Interviewer: The target is a Rieske (2Fe-2S) iron-sulfur domain protein from Haliscomenobacter: MRQRYYFSTLDEIVEGQFTIRELGNRSVGATLLHGKPIVVLNFCPHAGAPICSGKITPKQILEASHELTLDPEHPVLRCPWHGWEFSLENGRTVFESRLRLAYLEFEINESSIFVWV

The starting antibody Fv, with heavy (HC) and light (LC) chains each numbered sequentially, is: VH: QVQLQQSGPRLVRPSQTLSLTCAISGDSIGSEVQALSWIRQSPSRGLEWLGRTWVGGVSGNDYAVSVKSRITVNPDTSRNQFTLQLNSVTPEDTALYYCARTVLIEDDGESTEKHYWGQGTLVTVSS VL: QSALTQPASVSGSPGQSITISCTGTSGDDDDYFFVNWYQQHPDKAPKVLLYDDSKRPSGVSSRFSGSKSGNTASLTISGLQAEDQADYHCSSYASNPYIVFGGGTKLTVL

Designer: All structures and outcomes here are computed predictions, untested by experiment.

Interviewer: The first mutant pairs LC Y32F with LC P97I. LC Tyr32 rests against target Pro45 and Leu99, and LC Pro97 against target Phe43. How would you describe the predicted impact on binding?

Designer: Negative, most likely, so the starting design remains the current lead. The mutant has no reliable placement on the target, which leaves no contacts to inspect. The lost hydroxyl or the lost rigidity of proline could be responsible.

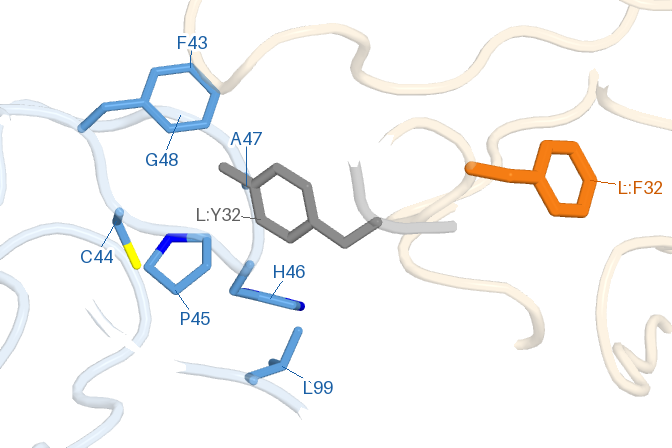
LC Y32F is overlaid on the earlier pose near target Phe43, Pro45 and Leu99, with the old side chain gray, the new one orange and target residues blue. The close-ups each come from a single predicted structure, whose polar contacts are dashed; only those that persist from model to model count as bonds in the text.

Interviewer: HC Leu104 touches target Trp81, while LC Phe34 meets target His46, Trp84 and Leu99. Do HC L104W and LC F34T together tighten or loosen the modelled complex?

Designer: They loosen it in the model, and the pose becomes uncertain. Tryptophan may crowd one site while threonine underfills the other, but their effects can't be separated.

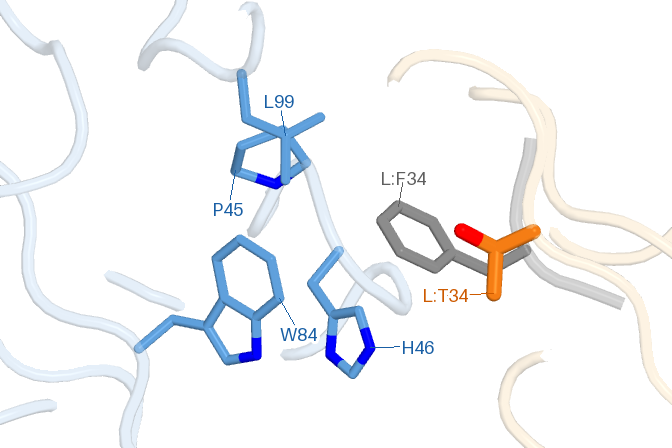
LC F34T is overlaid on the earlier pose beside target His46, Trp84 and Leu99.

Interviewer: HC Val58, in CDR-H2, lies against target Pro50 and Pro80. Does HC V58Q enhance predicted binding?

Designer: No, it reduces predicted binding, and no dependable arrangement emerges. Proline rings offer a nonpolar surface, which probably suits compact valine better than long, polar glutamine.

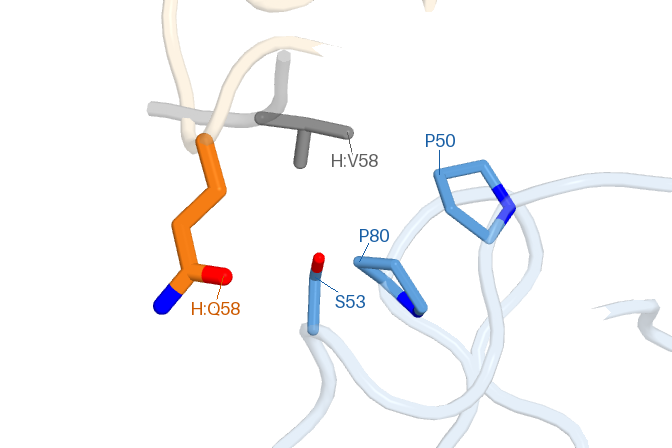
HC V58Q is overlaid on the earlier pose near target Pro50, Ser53 and Pro80.

Interviewer: LC Asp52, in CDR-L2, hydrogen-bonds to target His46. Does LC D52T weaken or strengthen the modelled association?

Designer: It is predicted to weaken it. The new geometry is uncertain, but threonine's neutral hydroxyl may be a poor replacement for a carboxylate as the histidine's partner.

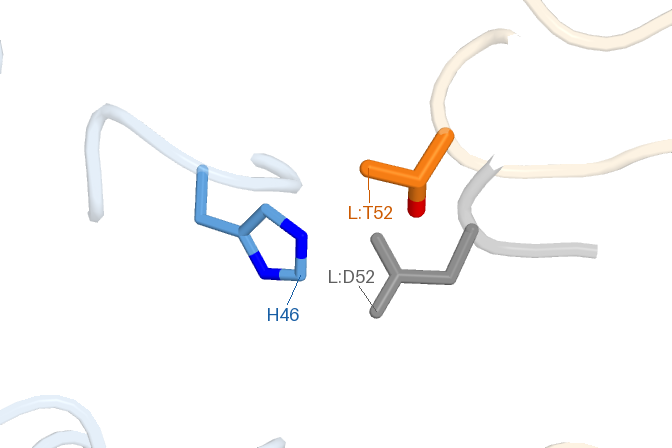
LC D52T is shown with target His46.

Interviewer: HC Trp54 covers target Ala49, Pro50 and Trp81, near HC Val58 on the target prolines. Does expected binding get worse or better with HC W54Q plus HC V58I?

Designer: Worse, most likely, and the model can't settle on a pose. I suspect the loss of the broad aromatic ring, though isoleucine's extra bulk could contribute.

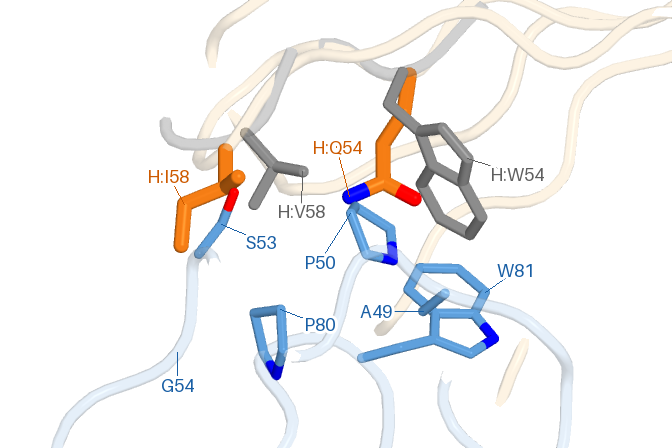
HC W54Q and V58I are overlaid on the earlier pose near target Ala49, Pro50, Pro80 and Trp81.

Interviewer: LC Tyr93, in CDR-L3, contacts target Ala47. What impact does LC Y93L have on predicted binding?

Designer: A positive one, most likely, and this mutant becomes the current lead. Leucine keeps the contact with target Ala47 and adds Phe43, Pro45 and Gly48, although LC Asn96 loses its hydrogen bond to target Arg26. A smaller, branched side chain seems to fit this target loop better than a flat ring.

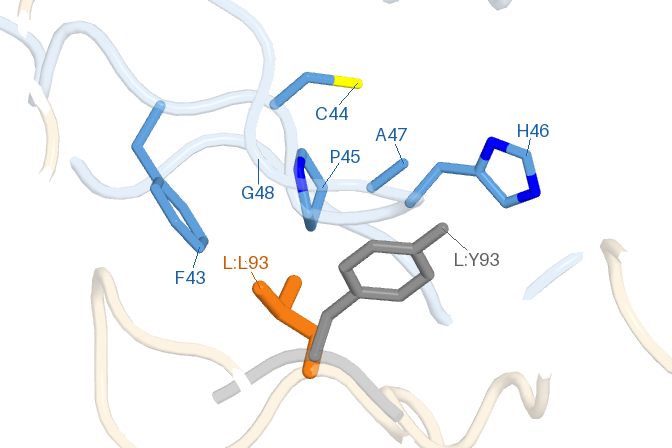
LC Y93L is shown beside the target loop from Phe43 to Gly48.

Interviewer: HC Ser111, in CDR-H3, has no consistent contact with the target. In the model, does adding HC S111K tighten or loosen the complex?

Designer: It tightens the modelled complex, so it joins LC Y93L in the current lead. The lysine only grazes target Trp81, which hardly explains the gain. Its positive charge might influence the otherwise acidic CDR-H3, but that is a guess.

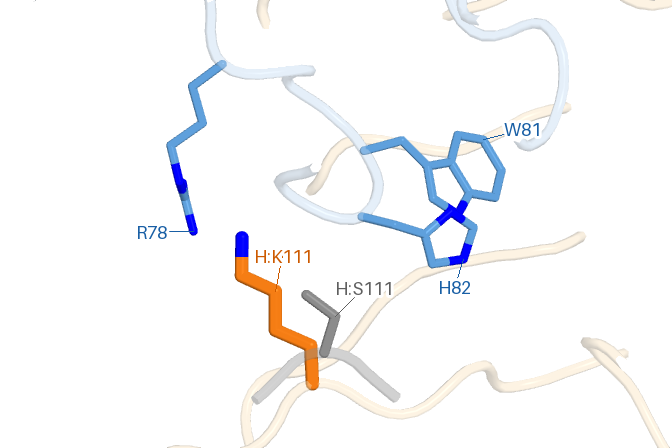
HC S111K is shown with target Arg78, Trp81 and His82.

Interviewer: HC Ala35, in CDR-H1, just brushes target Trp81. Is HC A35S expected to enhance binding?

Designer: No, it is expected to reduce it. Even that light contact no longer holds, and a polar hydroxyl may be unwelcome so near the target's tryptophan ring.

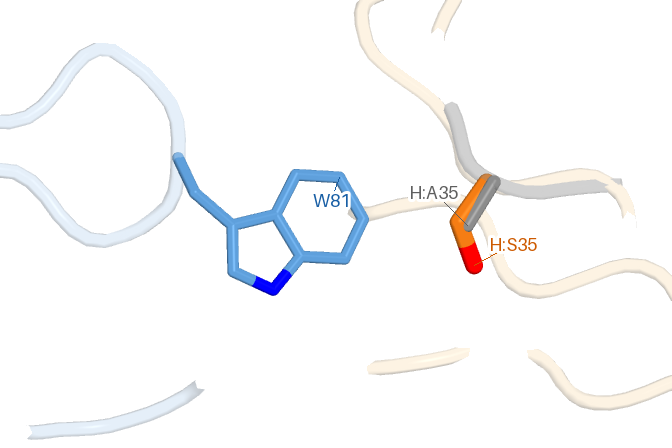
HC A35S is shown with target Trp81.

Interviewer: HC Lys111 skims target Trp81, and LC Asp31, in CDR-L1, hydrogen-bonds to the backbone of target Arg98. Do HC K111P and LC D31F weaken or strengthen the predicted association?

Designer: They weaken it greatly in the prediction. Neither new residue keeps a stable contact with the target, and the binder shifts position. Proline may distort CDR-H3, and phenylalanine's side chain cannot replace the hydrogen bond. Either could drive the loss.

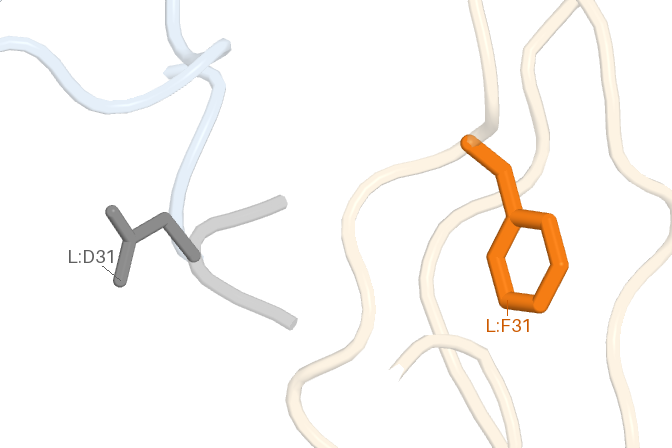
LC D31F is shown with the old binder overlaid on the new pose and no target residue near enough to draw.

Interviewer: HC Ser59 makes glancing contact with target Pro50, and in the current lead LC Tyr32 leans on target Leu99. How would you describe the effect of HC S59Y with LC Y32K?

Designer: Most likely negative for predicted binding. Yet HC Tyr59 reaches target Ile20 and forms backbone hydrogen bonds with target Asn42 and Ser53, while LC Lys32 lies along target Arg98 and Leu99. Elsewhere, HC Tyr63 and HC Lys68 gain interactions with target Asn25, and HC Glu113 gains a hydrogen bond to target Trp81.

HC Leu104, however, loses target His82. That loss, or the missing ring at LC 32, may outweigh the additions, but the contacts don't settle it.

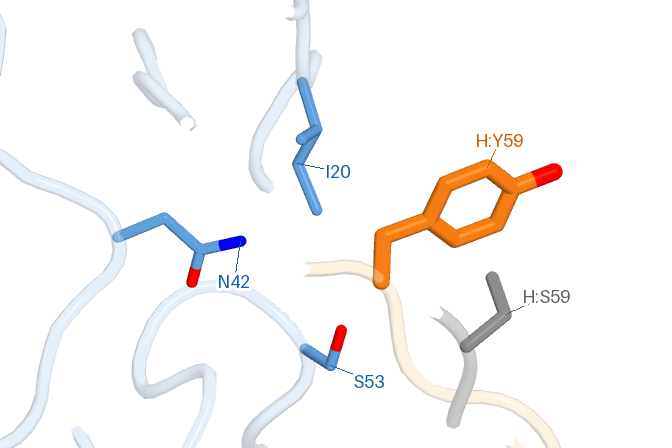
HC S59Y is shown with target Ile20, Asn42 and Ser53.

Interviewer: HC Glu113, in CDR-H3, hydrogen-bonds to target His82. Does HC E113L make the computed complex tighter or looser?

Designer: The computed complex is looser. Leucine settles against target Trp81, but the hydrogen bond is gone. HC Leu104 also comes away from target His82, and HC Lys68 from target Asn25. A polar partner for that histidine appears to be worth more than extra nonpolar contact.

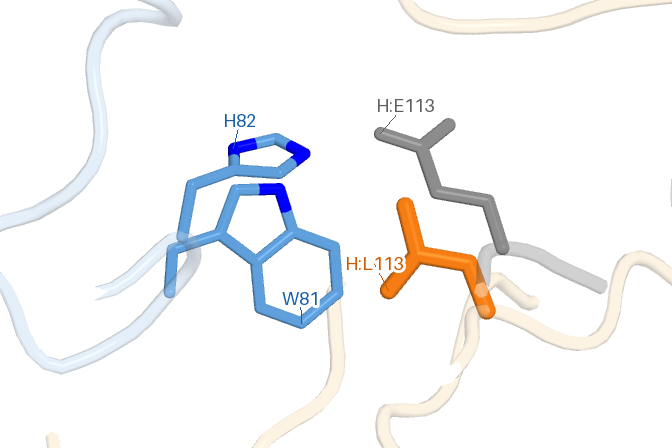
HC E113L is shown with target Trp81 and His82.

Interviewer: Back to HC Trp54, over target Ala49, Pro50 and Trp81. Does HC W54F enhance predicted binding?

Designer: No, predicted binding is about the same, and the current lead keeps tryptophan. Phenylalanine covers the same target residues, although LC Leu93 loses touch with target Pro45. A smaller aromatic ring seems sufficient here, something the earlier glutamine could not supply.

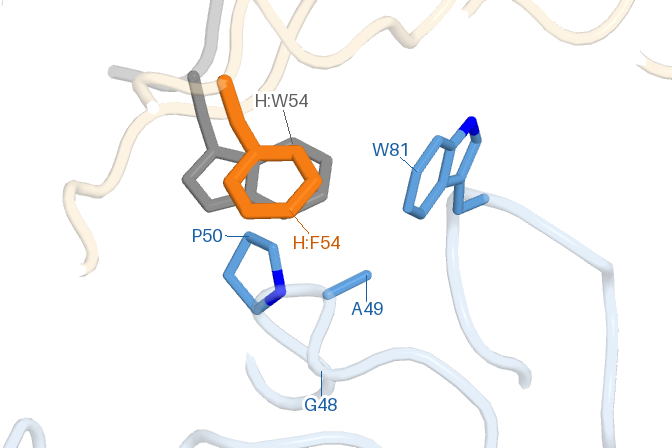
HC W54F is shown with target Gly48, Ala49, Pro50 and Trp81.

Interviewer: In the current lead, HC Leu104 of CDR-H3 sits against target Trp81 and His82. Does HC L104D weaken or strengthen the modelled association?

Designer: It weakens the modelled association sharply, leaving no trustworthy pose. Aspartate offers less nonpolar surface, and burying its charge against those rings is probably costly.

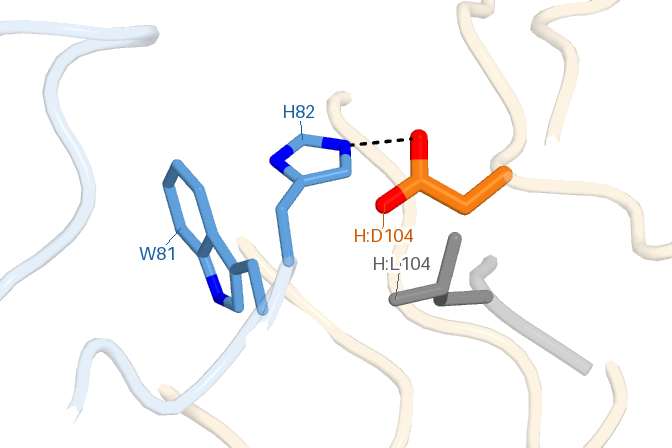
HC L104D is shown with target Trp81 and His82.

Interviewer: And if that same leucine is replaced through HC L104F, does expected binding get worse or better?

Designer: Much worse, the model suggests, again without a reliable placement. Hydrophobic character alone seems insufficient. The site probably needs leucine's size and shape, which would also fit the earlier paired mutant with tryptophan here.

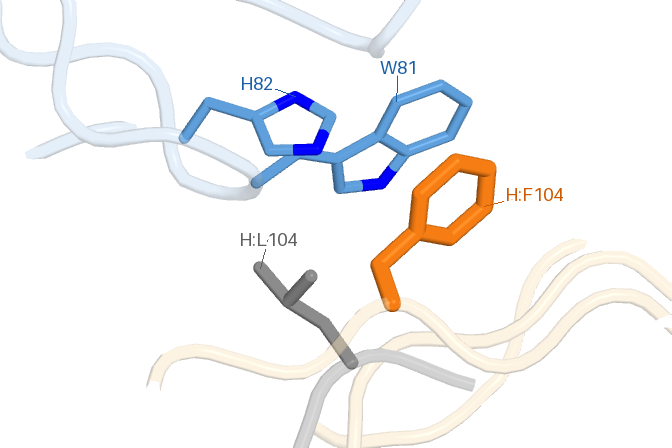
HC L104F is shown with target Trp81 and His82.

Interviewer: HC Val58 now touches target Ser53 as well as Pro50 and Pro80. What is the predicted impact of HC V58T on binding?

Designer: Negative, most likely. Threonine stays on target Pro50 and hydrogen-bonds to Ser53, but loses Pro80. It has nearly valine's shape, with a hydroxyl replacing a methyl, so this suggests a preference for nonpolar contact, as glutamine does.

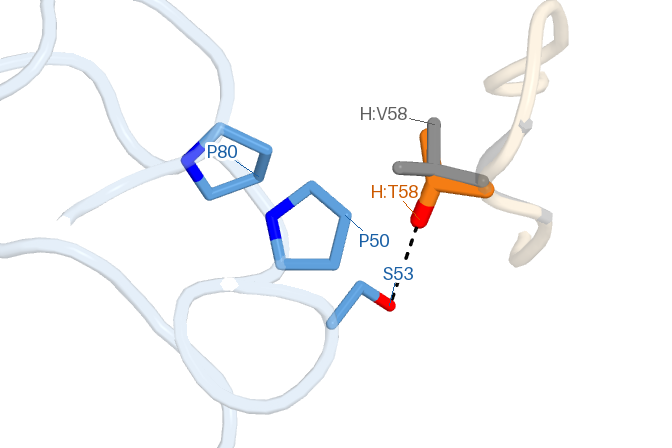
HC V58T is shown with target Pro50, Ser53 and Pro80.

Interviewer: HC Thr102, in CDR-H3, contacts target Trp81, while LC Asn96, in CDR-L3, now has no regular target partner. Do HC T102M and LC N96G tighten or loosen the modelled complex?

Designer: They tighten it in the model, and both substitutions enter the current lead. Methionine stays against target Trp81, and glycine lightly brushes target Arg26 and Phe43. HC Val33 gains contact with target Pro80, and LC Asp52 now nestles against target His46. Meanwhile, HC Arg52 loses its hydrogen bond to the backbone of target Gly48, and LC Leu93 leaves target Phe43.

Flexible methionine may mould itself to the tryptophan, and glycine may let its loop relax, but neither can be credited alone.

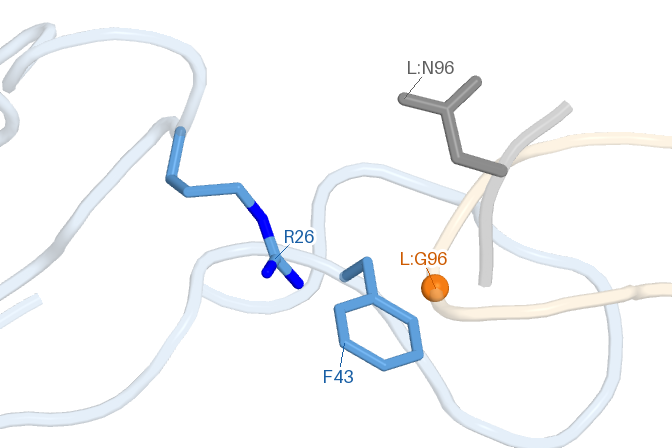
LC N96G is shown near target Arg26 and Phe43, with the old binder overlaid on the new pose.

Interviewer: Which design ranks best overall?

Designer: The one carrying HC T102M, HC S111K, LC Y93L and LC N96G. It is predicted to be far better than the start, with a confidently modelled interface: VH: QVQLQQSGPRLVRPSQTLSLTCAISGDSIGSEVQALSWIRQSPSRGLEWLGRTWVGGVSGNDYAVSVKSRITVNPDTSRNQFTLQLNSVTPEDTALYYCARMVLIEDDGEKTEKHYWGQGTLVTVSS VL: QSALTQPASVSGSPGQSITISCTGTSGDDDDYFFVNWYQQHPDKAPKVLLYDDSKRPSGVSSRFSGSKSGNTASLTISGLQAEDQADYHCSSLASGPYIVFGGGTKLTVL

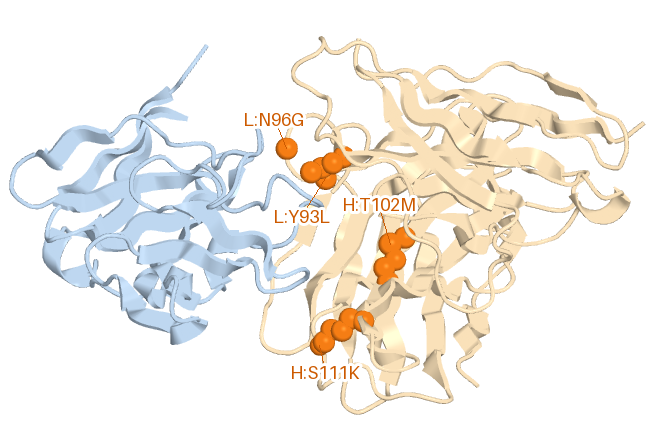
The whole final complex is shown with the target pale blue, the binder pale orange and side chains that differ from the start as orange spheres.

Interviewer: What does this target want from a binder?

Designer: The predictions favor well-fitted nonpolar side chains against its loops. Around target Pro50, Pro80 and Trp81, that means valine at HC 33 and 58, an aromatic ring at HC 54 and, especially, leucine at HC 104. Target Pro45, Ala47 and Gly48 suit leucine at LC 93. The best design also keeps aromatic LC Tyr32 and Phe34 against target Leu99, though neither is varied alone.

They also favor carboxylates beside the histidines: LC Asp52 for target His46 and HC Glu113 for target His82. Further polar contacts in the final model join HC Arg52 and Lys68 to the backbones of target Ala47 and Asn25, respectively, and LC Asp29 to target Arg98 through a salt bridge. Lysine at HC 111 helps for unclear reasons, and HC Met102 with LC Gly96 is favored as a pair.

The predictions argue against polar side chains at HC 35 and 58, aspartate or an aromatic ring at HC 104, and removing either histidine's acidic partner. They also warn against counting on added contacts when those come at the expense of existing ones around target Pro80 and His82.